# Substitutions in an antibody Fv against a DUF3795 domain-containing protein

Target, a DUF3795 domain-containing protein from Chloroflexota: MEFFMDFILHAYCGLYCGACPILLQTKSGTSTEQCYGCKSEQTVGYCTSCGIKRCTTQKGYEFCIECPDLNTCGQMMKFVKDTNWVNQHGVLRNMEMIRCDGLSNWLKSQDNRWRCKSCDTSHSWWDETCPQCGQTVASCKEVGI

Starting Fv, numbered sequentially along each chain: VH: QVQLVQSGAEVKKPGSSVKVSCKASGGTISTLEISWVRQAPGQGLEWMGWIISLLRKSNYAQKFQGRVIITADESSNTAYMELNSLKSEDTAVYYCAKHGSSTVIGGTTTAESGLAIWGQGTMVTVSS VL: DIVLTQTPLSLPVSLGDQASISCRSSQSSDDIDSYSALHWYLQKPGQSPKLLIYKESNRASGVPDRFSGSGSGTDFTLKISRVEAEDLGVYFCSQELDYAVYTFGAGTKLELK

Predicted complex (target, then binder):
Amino acid sequence: MEFFMDFILHAYCGLYCGACPILLQTKSGTSTEQCYGCKSEQTVGYCTSCGIKRCTTQKGYEFCIECPDLNTCGQMMKFVKDTNWVNQHGVLRNMEMIRCDGLSNWLKSQDNRWRCKSCDTSHSWWDETCPQCGQTVASCKEVGI
Amino acid sequence: QVQLVQSGAEVKKPGSSVKVSCKASGGTISTLEISWVRQAPGQGLEWMGWIISLLRKSNYAQKFQGRVIITADESSNTAYMELNSLKSEDTAVYYCAKHGSSTVIGGTTTAESGLAIWGQGTMVTVSS
Amino acid sequence: DIVLTQTPLSLPVSLGDQASISCRSSQSSDDIDSYSALHWYLQKPGQSPKLLIYKESNRASGVPDRFSGSGSGTDFTLKISRVEAEDLGVYFCSQELDYAVYTFGAGTKLELK
């Protein structure tokens, strides 16, 4: 059966879902768990229990940066300082870029950031080598996520 | 259809460790969110933790932090739960379970959340 | 620490009866700043638990429509409209919190009179 769901590559928290390994495997047809992005109707299980997504959705925001209480938000501070999930460290910067440059421009810059410079293949947050050609790529552990 | 098959029963001495396996079929273990839950004889269910190895994400119940290690091996398509420093109160059936996910269009055999698919359980007996 | 209190702990029934099982949470599910979902499982003798109801009221695939869940806040109910022999066993409520953290009630044994 064909899927008619579009990918949504921006998240309420400022993550870029286009570099999520599950989303990339969904695009290539190789994942049994499918994800079309945080704002889509089909996500990985832990995303359905996300307190940030619940909060922003209930308040009617597209991004946490719209919330007047962001500077004192304990939930966001825990999120950005997670010691195991370094891909989350840059979400406040991402949301500032979305606010200043607009969503469309930010999405283009993120698409360029997560492509192999040699063969233009999209790669995940965690890739240190391009999955297609093997050249070194910048993972989320690099400064300036 | 995802199925989870666990390793066989084990008898262990206090102070030792046990490593229970959970082999997936019909899906790739690294993309699955797998929890471990135990049940002491005649008792209720107790959540231990979960892993999604492709996302390098895991979470442990506070009670088991420092004693439990949950891992997954993509080459064997198997998740593992290792419990260290066993005591007699660790005697239980240990289950792996796949978390639900959003419904795939055209497929309705899963739930969107909760522990949707369970392994058959592994009895671990800790006795001297 | 979240505590789920199920009542009753044992529920004797006759086949064809309506059965009602209660689950009370020590933490309200109405808090907008955090996620909470209440699930129900059935464990038949000698078997693994099986998900019946997820997110308070949604039936999992293959679960008969005689099972229904309801509730919000701290109070949740599972109802069986007409008990059949295959429904006997232990029912657990479970609360899922932020990032898929789980806790379980002590269980309610549905058994024949």
């Amino acid at each position: 059966m064909e899927f008619f769901m579009d990918f949504i590559l921006h998240a309420y928290c400022g993550l870029y879902c286009g570099a999520c390994p599950i989303l990339l495997q969904t695009k290539s047809g190789t994942s049994t768990e499918q994800c079309y992005g945080c704002k889509s109707e089909q996500t990985v299980g832990y995303c359905t229990s996300c307190g940030i997504k619940r909060c922003t959705t209930q308040k009617g925001y597209e991004f946490c940066i719209e919330c007047p209480d962001l500077n004192t938000c304990g939930q966001m501070m825990k999120f950005v300082k997670d010691t195991n999930w370094v891909n989350q460290h840059g979400v406040l910067r991402n949301m500032e870029m979305i606010r200043c440059d607009g969503l469309s421009n930010w999405l283009k810059s993120q698409d360029n950031r997560w492509r192999c410079k040699s063969c233009d293949t999209s790669h995940s947050w965690w890739d240190e080598t391009c999955p297609q050609c093997g050249q070194t790529v910048a993972s989320c552990k690099e400064v300036g996520i | 259809q995802v199925q989870l098959v666990q390793s066989g029963a084990e008898v262990k001495k206090p102070g030792s460790s046990v490593k229970v396996s959970c082999k997936a079929s019909g899906g790739t273990i690294s993309t699955l969110e797998i929890s471990w839950v135990r049940q002491a004889p005649g008792q209720g269910l107790e959540w231990m933790g979960w892993i999604i190895s492709l996302l390098r994400k895991s979470n442990y119940a506070q009670k088991f932090q420092g004693r439990v290690i949950i891992t997954a091996d993509e080459s064997s398509n198997t998740a593992y739960m290792e419990l260290n420093s066993l005591k007699s109160e660790d005697t239980a059936v240990y289950y792996c379970a796949k978390h639900g996910s959003s419904t795939v269009i055209g497929g309705t055999t899963t739930a969107e959340s909760g522990l949707a698919i369970w392994g058959q359980g592994t009895m671990v007996t800790v006795s001297s | 620490d979240i505590v789920l209190t199920q009542t009753p702990l044992s529920l004797p029934v006759s086949l064809g009866d309506q059965a009602s099982i209660s689950c009370r949470s020590s933490q309200s599910s109405d808090d907008i700043d955090s996620y909470s979902a209440l699930h129900w499982y059935l464990q038949k003798p000698g078997q693994s638990p099986k998900l019946l109801i997820y997110k308070e009221s949604n039936r999992a695939s293959g679960v008969p429509d005689r099972f229904s869940g309801s509730g919000s806040g701290t109070d949740f109910t599972l109802k069986i409209s007409r008990v059949e022999a295959e429904d006997l066993g232990v029912y657990f409520c479970s609360q899922e919190l932020d990032y898929a953290v789980y806790t379980f009630g002590a269980g309610t044994k549905l058994e024949l009179k």

All structures and binding outcomes here come from computational prediction, and none has been measured.

## CDR-H1, CDR-H3 and CDR-L1

If you make VH G27R + VH G100S + VL S29A + VL I32L in the starting Fv, our first parent, predicted binding drops sharply. In the parent, VH Gly27, VH Gly100 and VL Ser29 graze target Thr32, Gly45 and Arg54, respectively, while VL Ile32 rests against target Gln58. The mutant cannot be placed reliably on the target. Replacing two glycines may crowd or strain the loops, but no single substitution can be blamed, and the parent is kept.

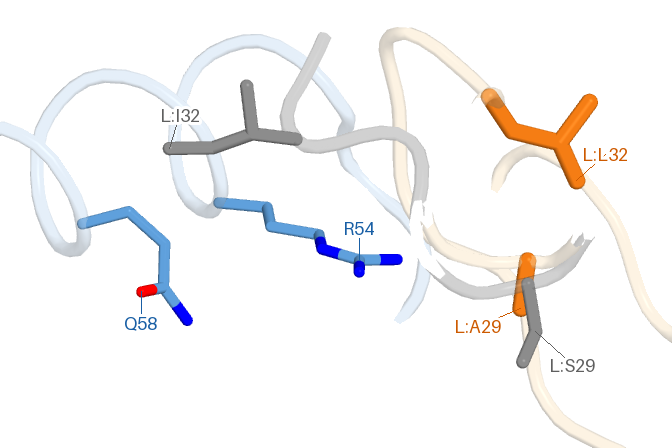
VL I32L and VL S29A overlaid on the parent's pose near target Arg54 and Gln58, with old side chains gray, new ones orange and target residues blue. The close-ups each come from a single predicted structure, whose polar contacts are dashed; only those that persist from model to model count as bonds in the text.

Given VH L32I + VH S102F + VH E112Y + VL S36T, the model expects greatly diminished binding. In the parent, VH Leu32 lies against target Glu33, and VH Ser102 touches target Gln42 and hydrogen-bonds to the Thr43 backbone. The other two positions make no consistent contact. Phenylalanine cannot replace a serine hydroxyl, which is one possible cause, but there is no trustworthy mutant complex in which to check it.

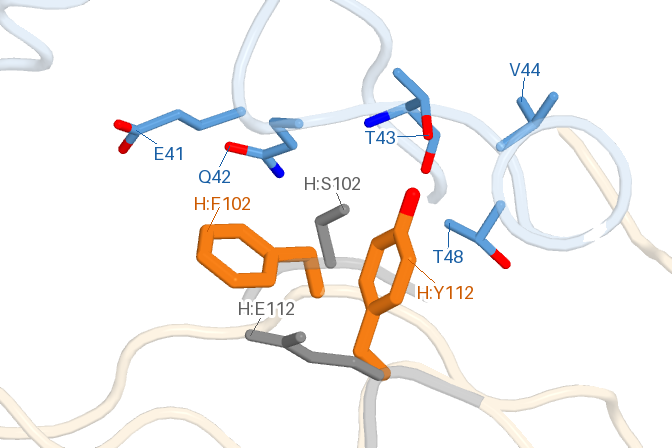
VH S102F and VH E112Y overlaid on the parent's pose, with target Glu41, Gln42, Thr43, Val44 and Thr48.

With VH T28K + VH H99L + VH V104T + VL S34G, the Fv is predicted to grip the target far worse. The backbones of the parent's VH Thr28 and VL Ser34 hydrogen-bond to target Thr32 and Arg54, respectively. VH Val104 brushes target Gln34 and Gln42, and VH His99 has no regular partner. The mutant's placement is too uncertain to explain the loss, and the parent stands.

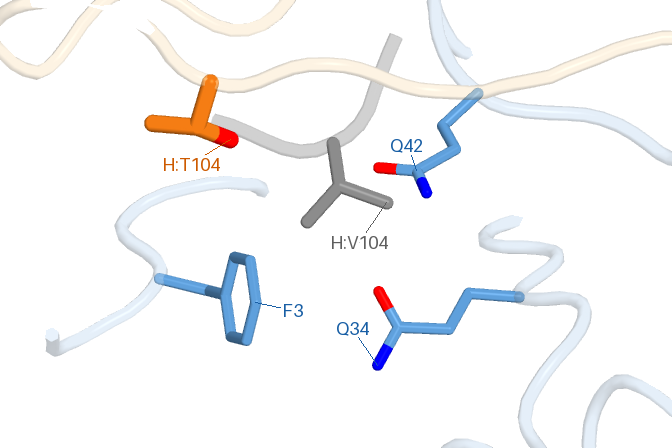
VH V104T overlaid on the parent's pose, with target Phe3, Gln34 and Gln42.

When VH I105T is modeled, the complex is essentially unaffected. Isoleucine leans on target Phe3, a contact that the smaller, more polar threonine gives up. Elsewhere, the VH Leu55 backbone gains a hydrogen bond to target Trp85, and VL Ile32 meets target Lys59. The Phe3 contact seems dispensable or readily offset. The substitution is not adopted here.

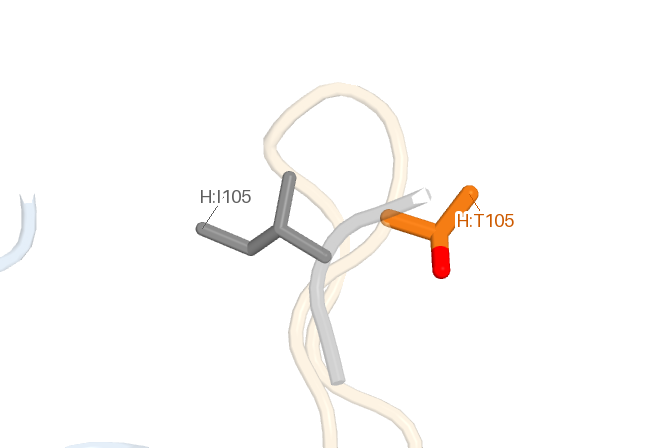
VH I105T, with the parent overlaid on the mutant's pose and no target residue near enough to draw.

If you make VH T31D, predicted binding goes down. The parent's threonine sits against target Glu33, so aspartate would put one negative charge beside another. Repulsion is a reasonable inference, although the mutant yields no dependable structure to support it. Threonine stays.

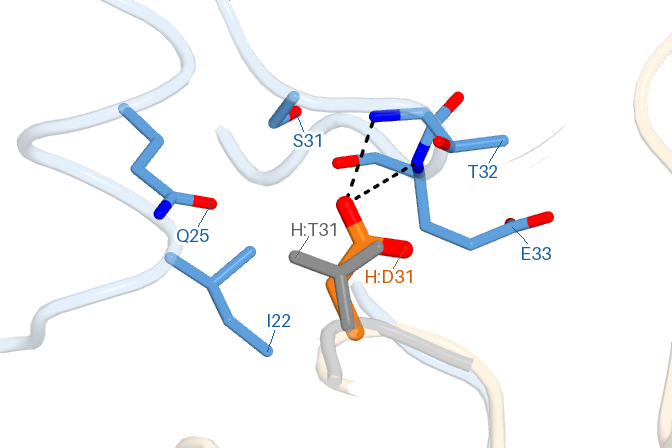
VH T31D with target Ile22, Gln25, Ser31, Thr32 and Glu33.

Given VH E33Q, the model expects improved binding. Both side chains lie against target Tyr46 and hydrogen-bond to its backbone, so those contacts do not explain the gain. Glutamine keeps glutamate's shape without its charge and may cost less to shield from water. New contacts also appear in CDR-H3, between VH Thr103 and target Gln34 and between VH Ile105 and target Thr32. This mutant becomes the parent.

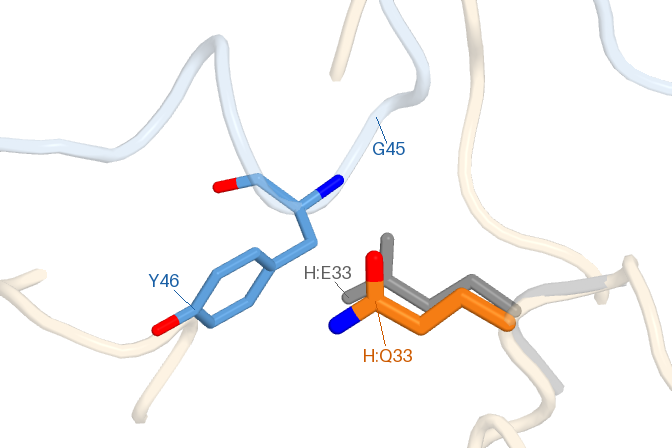
VH E33Q with target Gly45 and Tyr46.

## Around target Arg54 and Thr32

With VL S36G, the predicted grip is about the same. Neither serine nor glycine holds a lasting contact here. The two CDR-H3 contacts just gained disappear, as does a hydrogen bond from the VL Asp33 backbone to target Gln75, suggesting that none of them is critical. The parent is retained.

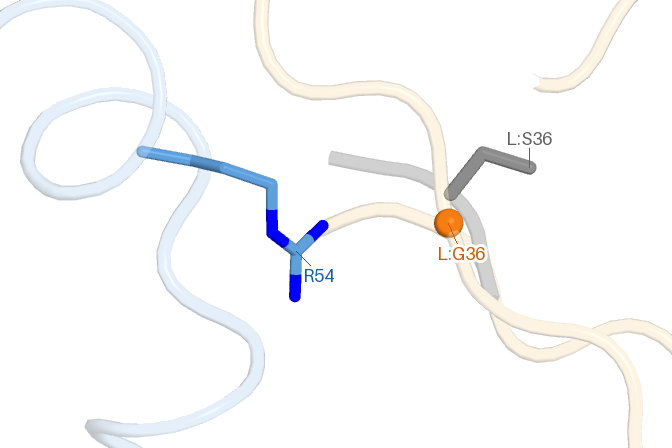
VL S36G with target Arg54.

When VL S29N is modeled, the stability of the complex hardly changes. In the parent, the VL Ser29 backbone hydrogen-bonds to target Arg54, whereas asparagine only skims that residue. VH Trp50 also loses contact with target Trp85, and hydrogen bonds from VH Leu55 to target Trp126 and from VH Ser102 to target Thr43 lapse. The contacts do not reveal why these losses cost so little. Serine stays.

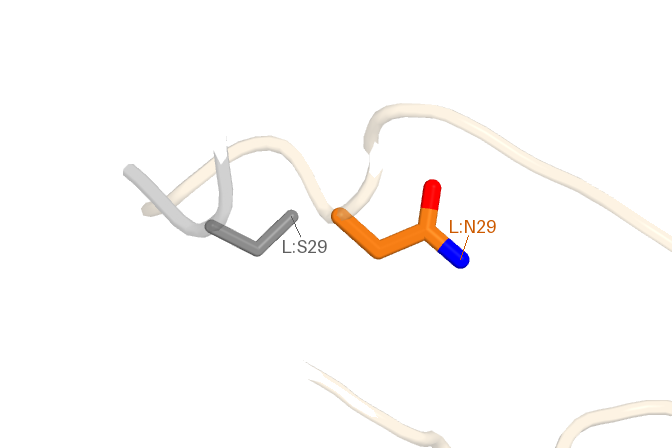
VL S29N, with no target residue close enough to show.

If you make VH T28G + VH G100A + VH S113G + VL S29L, predicted binding falls steeply. The backbone hydrogen bonds from VH Thr28 to target Thr32 and from VL Ser29 to target Arg54 vanish, along with the faint touch of VH Gly100 on target Gly45. VH position 113 has no stable contact either way. The Fv docks differently, perhaps because moving glycines around changes the shapes its loops prefer, but the individual effects cannot be separated. The mutant is set aside.

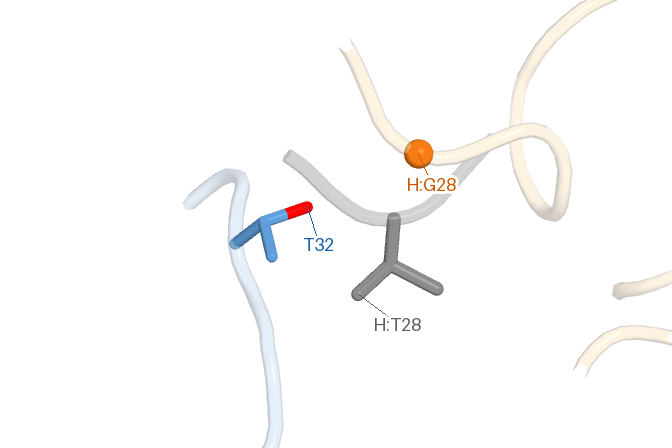
VH T28G with target Thr32.

## CDR-H2 at target Trp85 and Trp126

Given VH K57P, the model expects stronger binding. The parent's lysine lies along target Tyr46 and Trp85 and hydrogen-bonds to Gln88. Proline instead nestles against target Asn84, Trp85 and Trp126. Its compact, nonpolar ring plausibly suits the two tryptophans, and it may also stiffen the loop.

Other contacts shift as well. VH Leu55 reaches target Tyr46, and VH Thr28 and Thr31 gain hydrogen bonds to target Thr32 and the Glu33 backbone, while those from VH Leu55 to target Trp126 and from VH Ser102 to target Thr43 are lost. The new parent carries VH E33Q + VH K57P.

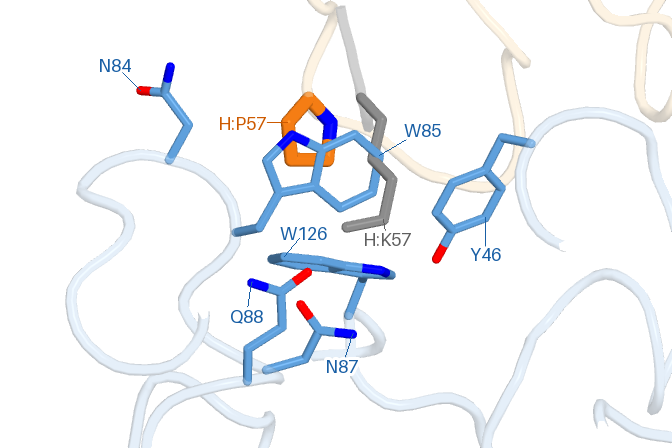
VH K57P with target Tyr46, Asn84, Trp85, Asn87, Gln88 and Trp126.

## Along target Thr48 to Cys55

With VL S34T, the Fv is predicted to hold the target about as well as before. Serine lightly touches target Gly51, Arg54 and Gln75, and threonine forms a backbone hydrogen bond to Arg54. Meanwhile, VH Thr28 loses its new bond to target Thr32 and VH Leu55 leaves target Tyr46, so the changes may cancel. The substitution is not carried forward.

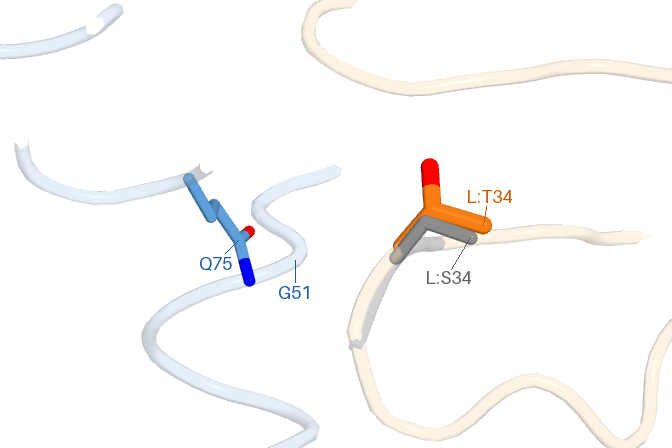
VL S34T with target Gly51 and Gln75.

When VH I105T + VH S113I + VL A37L + VL L97G is modeled, the complex is greatly stabilized. Two positions that lacked a consistent partner now have one: VH Ile113 rests on target Thr48, and VL Leu37 on target Arg54. Larger aliphatic side chains could fill gaps here, since threonine's methyl group and arginine's hydrocarbon stem both offer nonpolar surface. VL Gly97 gives up leucine's slight contact with target Ser49, and VH position 105 has no steady partner before or after.

Elsewhere, VH Thr31 meets target Ile22, VH Ile52 meets target Tyr46, and VH Arg56 hydrogen-bonds to the target Trp126 backbone, while VL Ser29, Ile32 and Asp33 lose contacts. VH I105T alone was neutral in an earlier parent, which points toward the other three substitutions without singling one out. All four pass into the new parent.

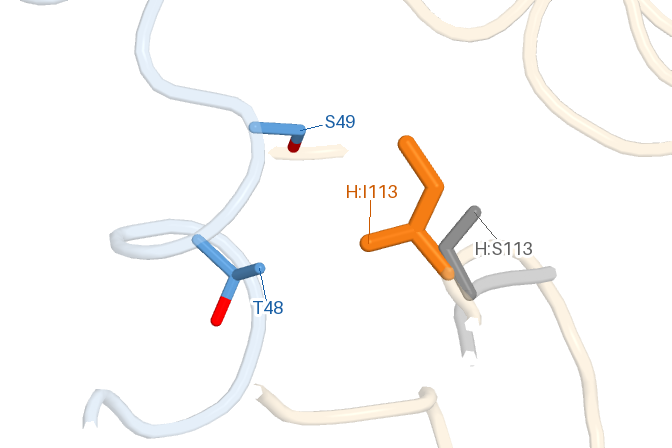
VH S113I with target Thr48 and Ser49.

## CDR-H2 at target Pro21 and Ile22, and the CDR-L1 edge

If you make VH L54K + VH G100T + VH T103L + VL D33W, predicted binding goes far down. VH Leu54 covers target Pro21, Ile22 and Gln25, whereas lysine keeps only Pro21. VH Thr100 grazes target Gly45 as glycine did, but VH Gln33 and Ser101 lose their contacts with that residue. VH Leu103 settles against target Gln42, and VL Trp33 spreads over target Ile52, Cys55, Cys73 and Gln75, where aspartate made only glancing contacts nearby. Added contact is evidently no guarantee of improvement. A charge on the nonpolar Pro21 and Ile22 patch may contribute, though it is not tested alone. The parent stands.

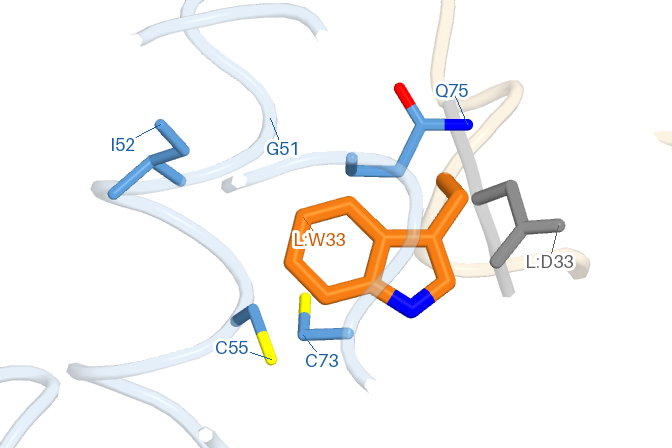
VL D33W with target Gly51, Ile52, Cys55, Cys73 and Gln75, the parent overlaid on the mutant's pose.

Given VL S36W, the model expects practically unaltered binding. Despite its bulk, tryptophan merely brushes target Arg54, as serine does, and VH Arg56 loses its bond to the target Trp126 backbone. Glycine was also neutral here, so this position probably lies at a permissive edge. Serine is retained.

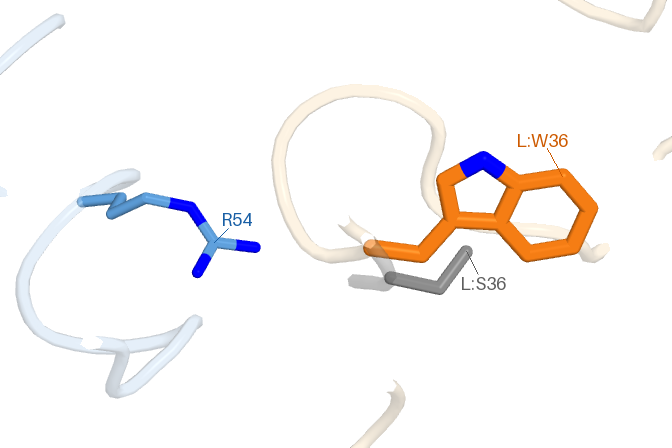
VL S36W with target Arg54.

With VH L54F, the predicted grip is much weaker. Phenylalanine keeps target Ile22 and Gln25 but loses Pro21. VH Ile52 also comes away from target Ile22, and VH Ser101 loses its hydrogen bond to the target Gly45 backbone. Being hydrophobic appears insufficient here, as a broad, flat ring may fit poorly where branched leucine fits well. Leucine stays.

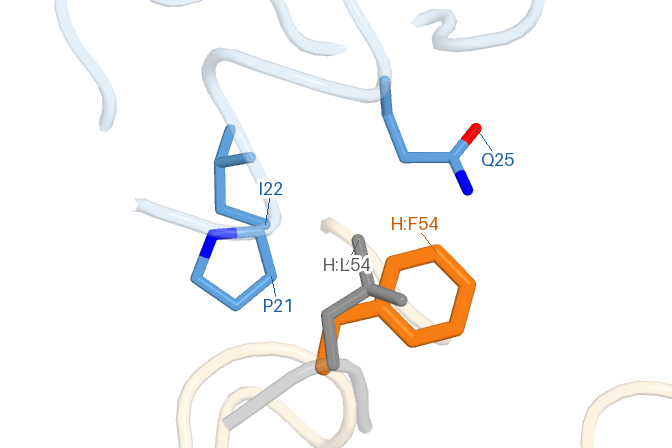
VH L54F with target Pro21, Ile22 and Gln25.

When VH I52L is modeled, the complex is about as stable as the parent's. Isoleucine touches target Ile22 and Tyr46, while leucine keeps only Ile22, and VH Thr31 shifts from target Ile22 to Ser31. This position seems to tolerate a change in branching, but with no clear gain the parent is kept.

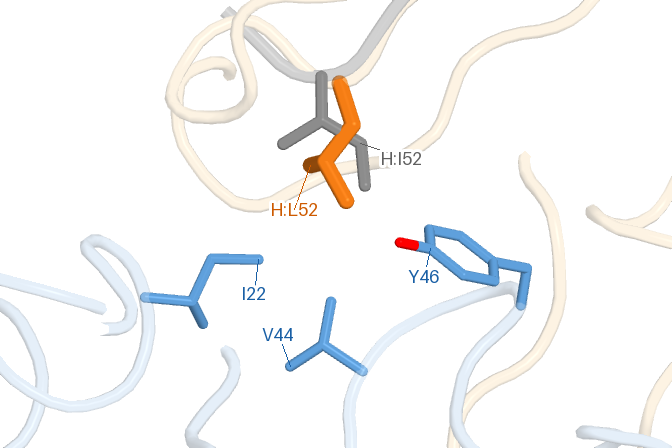
VH I52L with target Ile22, Val44 and Tyr46.

If you make VH L54N, predicted binding declines sharply. Asparagine still touches target Pro21 and adds hydrogen bonds to its backbone and to Gln25, but it gives up Ile22. VH Ser101 again loses its bond to target Gly45, and VH Val104 parts from target Gln42. The new polar bonds apparently cannot replace leucine's fit, and the mutant is dropped. Every replacement tried at VH position 54 loses either Pro21 or Ile22, suggesting that covering both target residues matters.

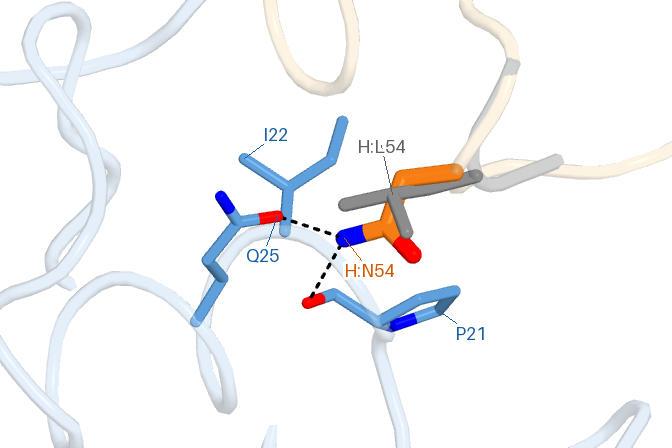
VH L54N with target Pro21, Ile22 and Gln25.

## The whole interface

The best design carries VH E33Q + VH K57P + VH I105T + VH S113I + VL A37L + VL L97G. It is predicted to bind far better than the starting Fv, and its interface is modeled with confidence.

Final Fv: VH: QVQLVQSGAEVKKPGSSVKVSCKASGGTISTLQISWVRQAPGQGLEWMGWIISLLRPSNYAQKFQGRVIITADESSNTAYMELNSLKSEDTAVYYCAKHGSSTVTGGTTTAEIGLAIWGQGTMVTVSS VL: DIVLTQTPLSLPVSLGDQASISCRSSQSSDDIDSYSLLHWYLQKPGQSPKLLIYKESNRASGVPDRFSGSGSGTDFTLKISRVEAEDLGVYFCSQEGDYAVYTFGAGTKLELK

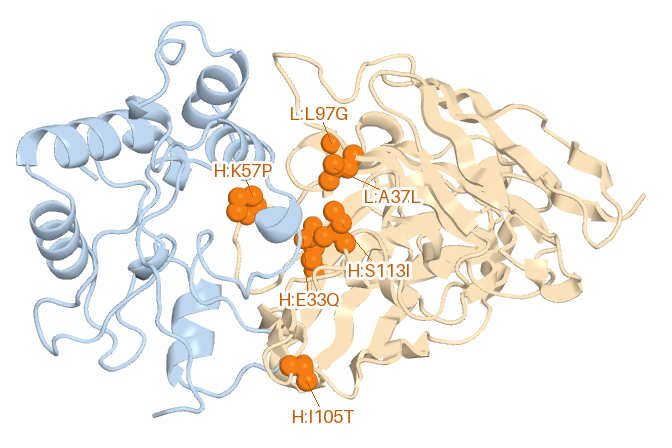
The final complex, with the target pale blue, the Fv pale orange and side chains that differ from the start as orange spheres.

The predictions favor a largely nonpolar CDR-H2, with VH Trp50, Ile52, Leu54, Leu55 and Pro57 covering target Pro21, Ile22, Tyr46, Trp85 and Trp126. Leucine is strongly preferred at VH 54, proline does better than lysine at VH 57, and either isoleucine or leucine serves at VH 52. Beside target Tyr46, neutral glutamine is favored over glutamate at VH 33. Larger aliphatic residues at VH 113 and VL 37, facing target Thr48 and Arg54, are favored as part of a set with VL Gly97 and VH Thr105.

Polar contacts complete the modeled interface, although their individual worth is untested. VH Lys98 pairs with target Glu33, VH Ser101 and Ser102 bond to the target backbone between Glu41 and Gly45, VL Asp98 pairs with target Lys78, and VL Tyr99 bonds to target Asp82 and Gln88 while resting on Tyr46 and Trp85.

The single substitutions tried at VL 29, 34 and 36 offer little. The predictions disfavor aspartate at VH 31 beside target Glu33, and an aromatic or polar replacement for VH Leu54. They also suggest caution over replacing VH Gly100, since every mutant that does so fares far worse, though always in company with other substitutions.